The binder covers a surface made mostly of loops on a PemK/MazF family toxin, part of a type II toxin-antitoxin system from Silvanigrellales. Phenylalanine rings on these loops offer nonpolar surface to pack against, stretches of backbone between them offer hydrogen bonds, and glutamates add negative charge. The binder is a helical miniprotein of 80 residues.

Target sequence: MKQWEIWKMNLDMDMESQTEIQMSEENFDFNYCIIITGQSFLDAFHAPTILPISTNFRESYSVVSIEESKSVGLFCESFIICDQILTVQKDVFIKKIGIVPEHLRSKIQNKIFNYLNE

Starting binder sequence: SVLKALARMNEAELNELIAILSQDPEFDRRMQRTRRAPEEQGATREEALQASKIVVRQWMQISPDGLRKVEEFVVRKANQ

Predicted starting complex, target first:
């Protein structure tokens, strides 16, 4: 696991199977995230801190758009939600799908910084 | 609801809807991009279907004409 990787997660607390795709009637999504924890902390086995990716347009000013591509691994235009900072157990990660392009990383870091520091 | 109907659409119904919406060049461009990416990434059939439904939902959020066309399609299919 490396900083800036994009991962599929199982965040369903009801213990649903990884092989079951449940679409809520109004809120279907892929449950992807990006890893923002620094590499030295990941190498020291800290629980990863992530930002979720949503496919719904958000009215939050703290989002970064990310386009689908082979290196990113996303299937459609998506939004990194920079104000929903989560630390999760490593066992929720299912599959690496890609990596955040370098040109977006500073923008994401600035959105996190601006959310946390006024 | 229209979103409930979209979520439940099978592939044949969804492809028919996509053909209708693709008369708009901007929708066509978005859908073609989404169709190409899953194929290149080895997506499952279910993942590809979900991606296409998500693009339709995104279109409904930004295009009033797109929303109307999806609503009309759902009503038409319910009457069959």
């Amino acid at each position: 696991m490396k900083q800036w990787e994009i991962w599929k997660m199982n965040l369903d607390m009801d213990m649903e199977s990884q092989t079951e795709i449940q679409m809520s009637e109004e809120n279907f999504d892929f449950n992807y995230c990006i890893i923002i924890t620094g590499q030295s902390f990941l190498d020291a086995f800290h629980a990863p801190t992530i930002l979720p990716i949503s496919t719904n347009f958000r009215e939050s000013y703290s989002v970064v758009s990310i386009e689908e591509s082979k290196s990113v691994g996303l299937f459609c235009e998506s939004f990194i939600i920079c104000d929903q900072i989560l630390t999760v157990q490593k066992d929720v990660f299912i599959k690496k799908i890609g990596i955040v392009p370098e040109h977006l990383r500073s923008k994401i870091q600035n959105k996190i910084f601006n959310y946390l520091n006024e | 609801s229209v979103l409930k109907a979209l979520a439940r659409m099978n592939e044949a119904e969804l492809n028919e809807l996509i053909a209708i919406l693709s008369q708009d060049p901007e929708f066509d461009r978005r859908m073609q991009r989404t169709r190409r990416a899953p194929e290149e990434q080895g997506a499952t059939r279910e993942e590809a279907l979900q991606a296409s439904k998500i693009v339709v939902r995104q279109w409904m959020q930004i295009s009033p004409d797109g929303l109307r066309k999806v609503e009309e399609f759902v009503v038409r299919k319910a009457n069959q």

At the start, binder helix 1 lies against target E25, E26 and F28. Helix 3 meets the target loop from E68 to E77, including F75, while helix 4 runs across target F28 and F30 and on to T55, N56 and F57. All structures here are computed, and every verdict on binding comes from a predicted score for the interface rather than a measurement. Each design makes one swap in the running best, which at first is the starting binder.

## Design 1: K53R

The swap K53R leaves predicted affinity about the same. In binder helix 4, the lysine lies against target F28, whereas the arginine only grazes that ring. Binder Q50 also loses its hydrogen bond to the backbone of target D29. The swap preserves the positive charge and brings no evident advantage, so the starting binder remains the running best.

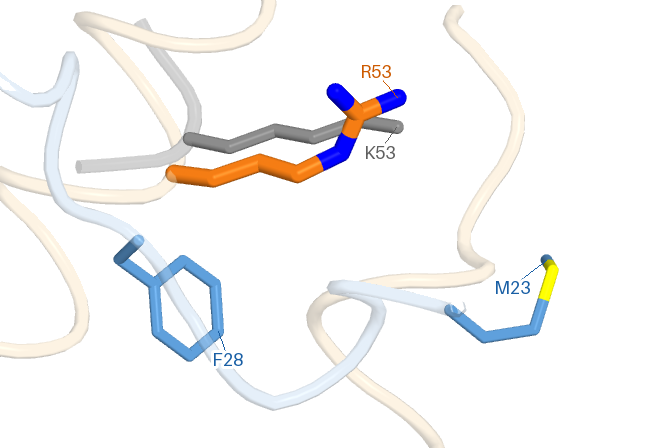
K53R beside target M23 and F28, with the old side chain in gray, the new one in orange and target residues in blue. The close-ups each come from a single predicted structure, whose polar contacts are dashed; the text counts only contacts that most of the models share.

## Design 2: Q50L

With Q50L, the design is a better predicted binder. The glutamine in helix 4 touches target F30 and hydrogen-bonds to the backbone of target D29. Leucine gives up that bond but reaches both F28 and F30, while elsewhere binder Q41 loses contact with target G73. A nonpolar side chain of moderate size plausibly suits these aromatic rings, at least in this version of the binder. Q50L is carried forward.

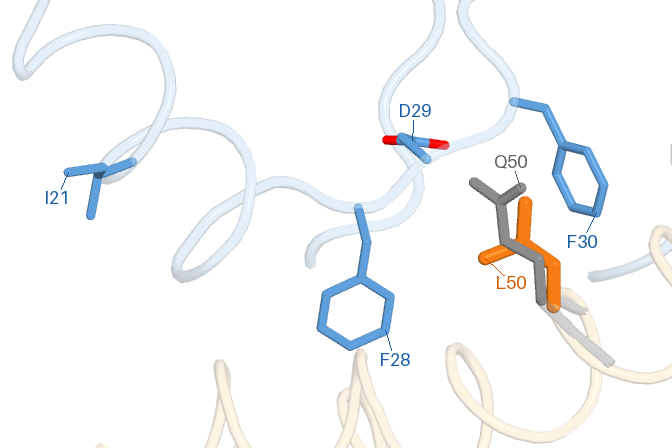
Q50L with target I21, F28, D29 and F30.

## Design 3: K53R

When K53R is made with L50 in place, predicted affinity increases. The arginine now rests fully against target F28, as the lysine does, and binder R33 gains packing against target E68. Positions 50 and 53 are about a helical turn apart, so the leucine may help seat the arginine against the ring they share. The value of a swap can thus depend on its neighbors. R53 joins L50 in the running best.

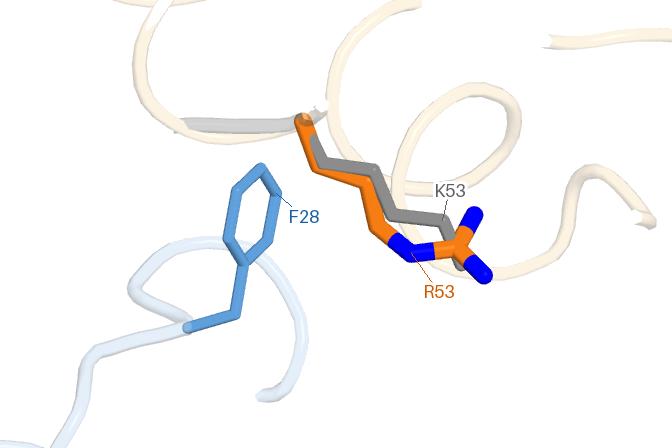
K53R next to target F28.

## Design 4: L50F

L50F is predicted to bind far worse. Leucine contacts target F28 and F30, but with phenylalanine the binder cannot be placed reliably on the target, so there are no trustworthy new contacts to interpret. The rigid ring may be too bulky for a site that accommodates leucine or glutamine. The running best keeps L50.

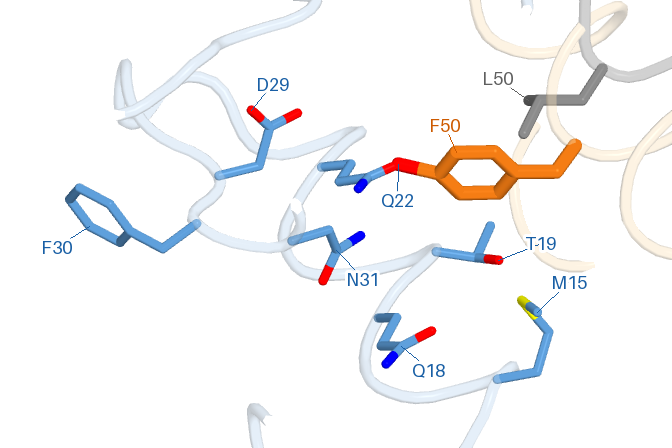
L50F with target residues including Q22, D29, F30 and N31.

## Design 5: K4V

Predicted affinity is lower with K4V. The lysine in helix 1 lies along target E25 and E26, while the short, uncharged valine scarcely reaches E26. Its neighbors change too: binder S1 loses a hydrogen bond to target E26, binder R8 loses its salt bridge to target E25, and binder L3 moves from target E26 to F28. Lysine appears to help hold the helix against the acidic patch in this arrangement, and it is retained.

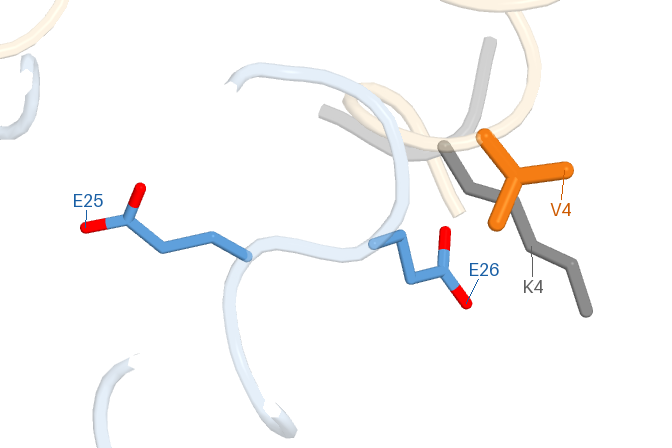
K4V near target E25 and E26.

## Design 6: A51F

A51F makes a much poorer predicted binder. The alanine in helix 4 touches target F30, and phenylalanine extends to target F75 as well. Binder T34 gains a hydrogen bond to the F75 backbone, but binder A43 leaves F75, and binder Q41 loses both its packing against target K70 and its bond to the backbone of target L74. The large ring probably makes room for itself at its neighbors' expense. Alanine stays.

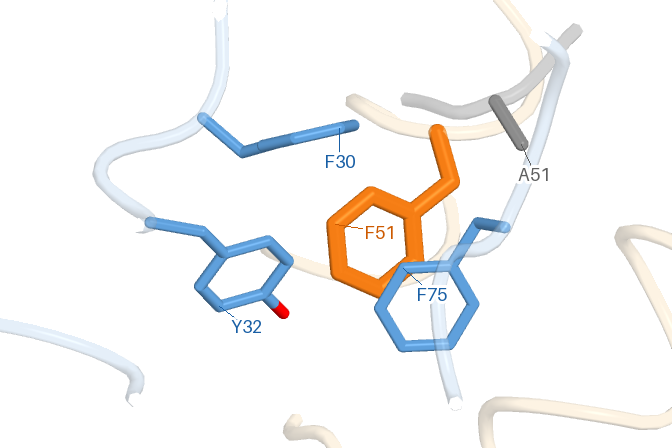
A51F among target F30, Y32 and F75.

## Design 7: Q41Y

Predicted affinity decreases sharply with Q41Y. The glutamine in helix 3 hydrogen-bonds to the backbone of target S69 and L74 and nestles against target K70, G73 and F75. Tyrosine retains these contacts, adding a bond to the K70 backbone and packing against S69, and binder A51 also reaches F75. The contacts do not explain the loss, and they show that a busier interface need not score better. The swap is dropped.

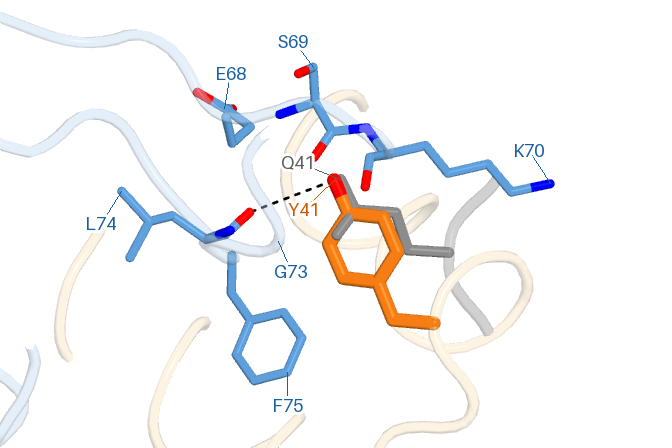
Q41Y with target E68, S69, K70, G73, L74 and F75.

## Design 8: R57F

The R57F design is far inferior by the score. Arginine in helix 4 lies against target F28 and hydrogen-bonds to its backbone and to target T55 and N56. Phenylalanine touches F28 and N56, but its ring cannot supply those bonds. Helix 1 also trades contacts with target E25 and E26 for contacts with N27 and F28. The site seems to favor a long side chain with a polar tip, and binder R57 is kept.

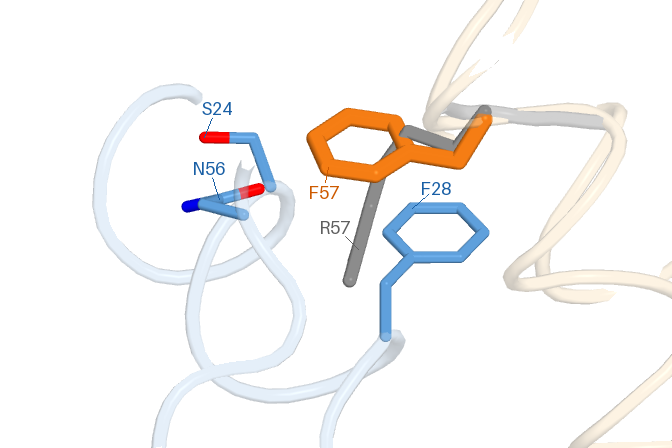
R57F with target S24, F28 and N56, the old binder superimposed on the new pose.

## Design 9: K4R

The binder carrying K4R is predicted to bind worse. Arginine replaces the lysine's packing against target E25 and E26 with a salt bridge to E25, and in helix 4, binder A51 loses contact with target F30. The new charge pair may not repay the lost packing. Since valine also falls short, the fit of lysine seems to matter here beyond its charge. The running best is unchanged.

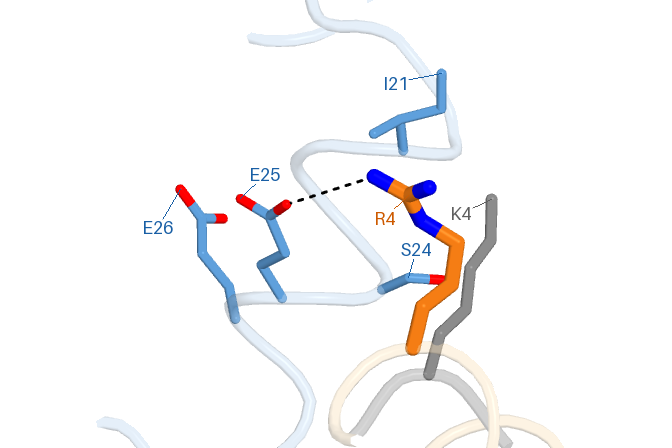
K4R beside target I21, S24, E25 and E26.

## Design 10: Q41L

Q41L gives a poorer predicted binder. Leucine sits against target E68, S69, K70 and F75, but it has no amide to reproduce the glutamine's hydrogen bonds to the target backbone at S69 and L74. Taken with the tyrosine result, this suggests that the loop prefers a side chain that is both slender and polar. Binder Q41 remains.

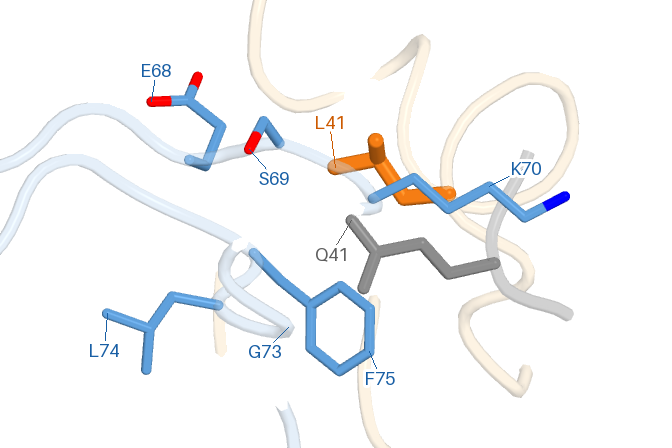
Q41L alongside target E68, S69, K70, G73, L74 and F75.

## Design 11: P38V

With P38V, predicted affinity is much higher. Both proline and valine contact target F75 from helix 3, so the changes in contacts lie elsewhere. Binder T34 gains a hydrogen bond to the F75 backbone, and binder L3 reaches target F28. Meanwhile, binder S1 and R8 release target E26 and E25, and binder R33 stops packing against target E68.

Proline lacks the backbone NH that would normally bond to the preceding turn of a helix. Valine restores it and may let helix 3 settle more favorably around F75, although this is an inference. V38 joins L50 and R53 in the running best.

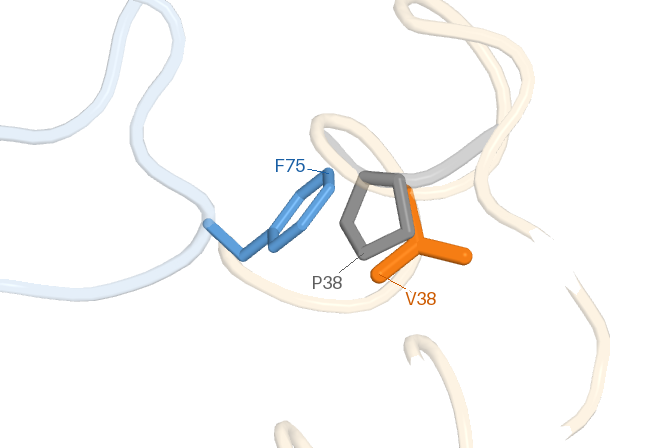
P38V next to target F75.

## Design 12: T34I

Predicted affinity decreases with T34I. In helix 3, the threonine's hydrogen bond to the backbone of target F75 gives way to isoleucine packing against F75 and C76. Binder R30 loses its salt bridge to target E77, and binder A37 parts from target E68, although binder S1 and R57 regain hydrogen bonds to the target. The larger side chain may crowd the space between helix and loop. The swap is not kept.

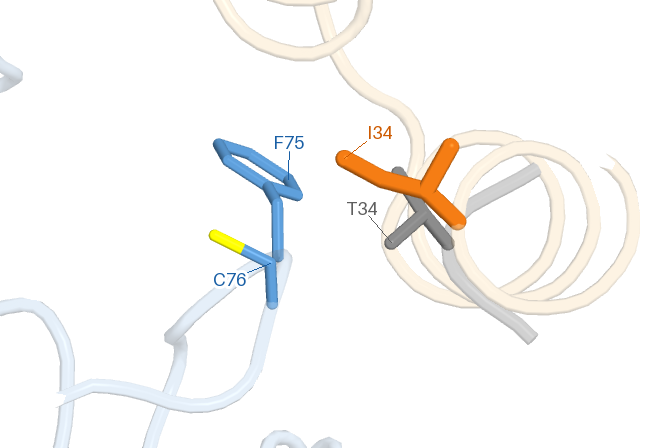
T34I with target F75 and C76.

## Design 13: K4V

Made in the binder that now carries V38, K4V has little effect on predicted affinity. Neither lysine nor valine holds a lasting contact with the target, and the only gain elsewhere is binder R33 packing against target E68. In design 5 the lysine has contacts with the acidic patch to lose. Here it has none, which probably explains why the same swap is tolerated. The running best retains K4.

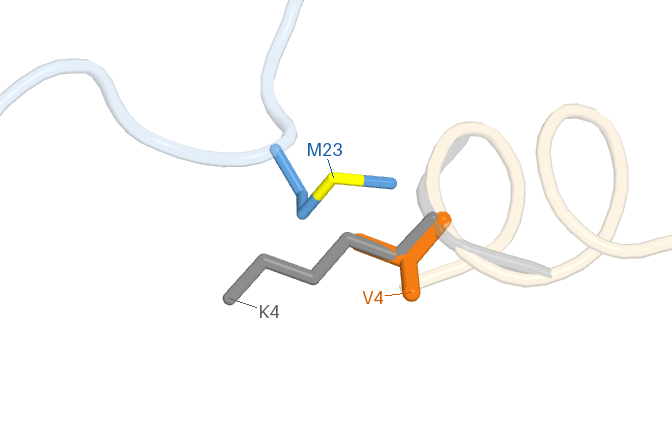
K4V shown with target M23.

## Design 14: E71Q

The E71Q design is predicted to bind about as well as the running best. This position is in binder helix 5, where neither side chain steadily engages the target, so removing the charge would be expected to matter little. The salt bridge from binder R30 to target E77 disappears without an evident cost. The swap is not carried forward.

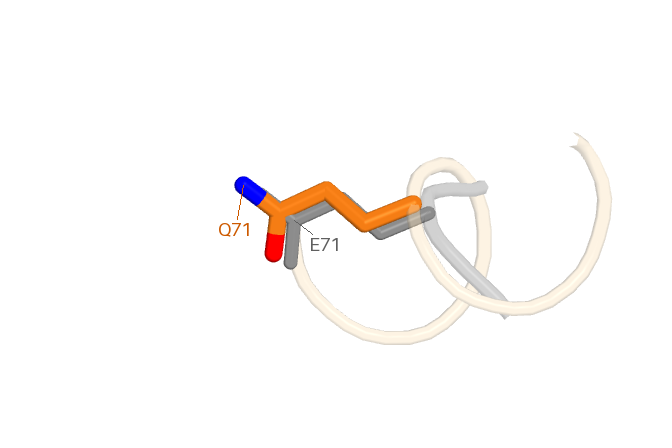
E71Q, with no target residue near enough to be drawn.

## Design 15: A7L

A7L is neither superior nor inferior by the score. Alanine in helix 1 already touches target F28, and leucine meets the same ring without finding another partner. Binder R33 gains packing against target E68. There seems to be room for a larger nonpolar group at position 7 but no reward for it, so alanine stays.

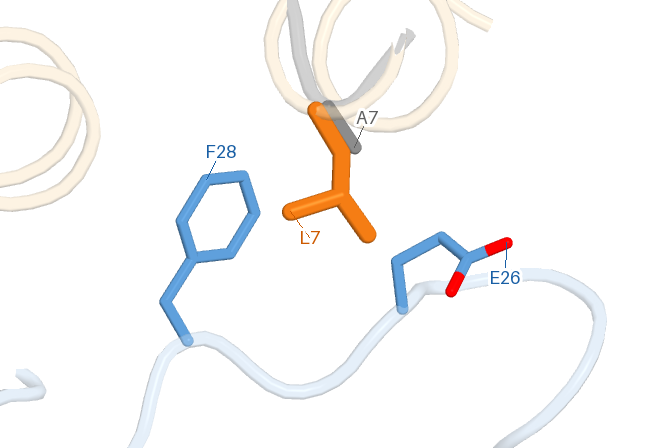
A7L near target E26 and F28.

## Design 16: T34A

Predicted affinity holds roughly steady with T34A. Alanine only brushes target F75, and the threonine's hydrogen bond to that backbone is gone. Binder R30, Q41 and I54 lose links to target E77, S69 and C76, respectively, while binder A51 reaches F75 and binder R57 forms a salt bridge with target E25. The threonine's bond thus appears dispensable, which points to bulk as the likelier problem with isoleucine. The running best keeps T34.

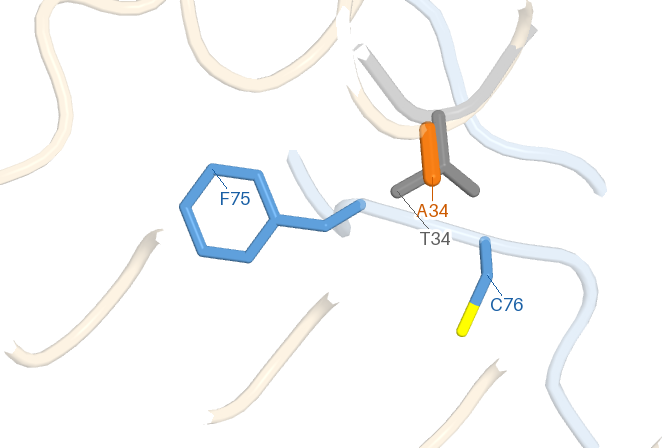
T34A beside target F75 and C76.

## Design 17: L50Q

L50Q, which restores the starting residue, leaves predicted affinity essentially unchanged. Glutamine now lies against both target F28 and F30, just as leucine does. Binder A51 gains contact with target F75, and binder R57 gains a hydrogen bond to target T55. With V38 and R53 present, either side chain can apparently span the rings, so leucine's earlier advantage depends on context. L50 remains in the running best.

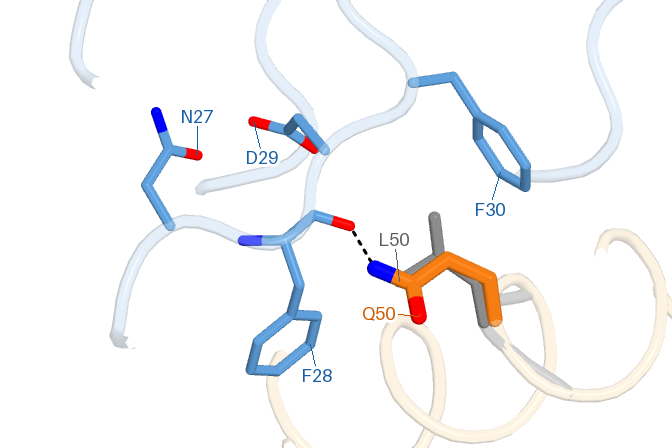
L50Q with target N27, F28, D29 and F30.

## Design 18: S1R

The S1R design is a poorer predicted binder. At the binder's amino terminus, neither serine nor arginine makes a persistent contact with the target. The salt bridge from binder R30 to target E77 is lost, but designs 14 and 16 lose it without penalty, so the contacts leave this result unexplained. Serine is retained.

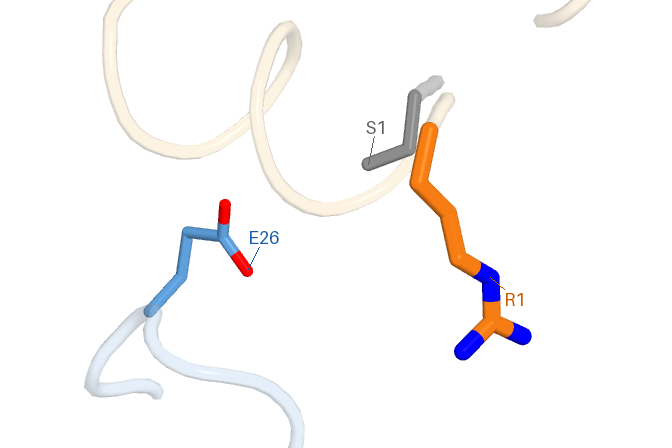
S1R shown with target E26.

## The resulting binder

The best design overall is design 11, which carries P38V+Q50L+K53R. It is predicted to bind far better than the starting binder, and its interface is modelled with confidence.

Final binder sequence: SVLKALARMNEAELNELIAILSQDPEFDRRMQRTRRAVEEQGATREEALLASRIVVRQWMQISPDGLRKVEEFVVRKANQ

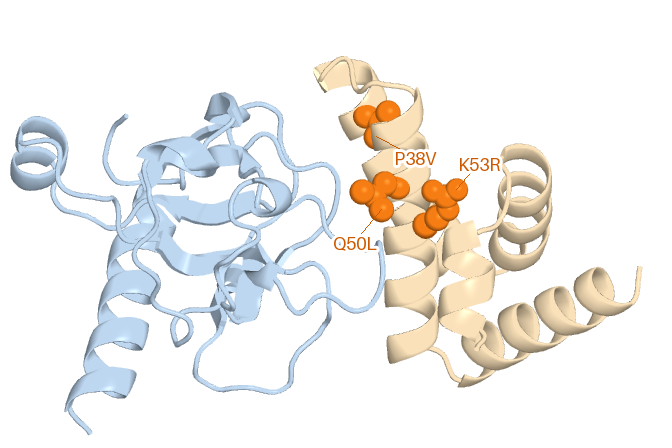
The whole final complex, with the target in pale blue, the binder in pale orange and the side chains of P38V+Q50L+K53R as orange spheres.

The predictions favor a binder that covers the target's phenylalanines with aliphatic groups and the stems of long polar side chains. Binder L3, L6, A7, L50, R53, I54 and R57 surround target F28, and binder E47, L50, A51 and I54 cover target F30. Target F75 meets binder A37, V38, Q41, A43 and E47, while target F57 meets binder Q58, Q61 and I62. Binder Q41, Q58 and Q61 also hydrogen-bond to the target's backbone, and binder R30 and R33 pair with its glutamates. Many of these positions are never swapped, so their roles rest on the modelled contacts alone.

Among the binder positions tested, the predictions favor valine over proline at 38, a slender hydrogen-bonding glutamine at 41, a small residue at 51 and arginine over phenylalanine at 57. Arginine is preferred at 53 once L50 is present, and in the final setting position 50 accepts leucine or glutamine and position 34 accepts threonine or alanine. They disfavor isoleucine at 34, leucine at 41, arginine at 1, and replacing K4 while it lies against the target's acidic patch. Most of all, they disfavor answering this aromatic surface with more aromatic rings: those tried at binder positions 41, 50, 51 and 57 each lower predicted affinity greatly.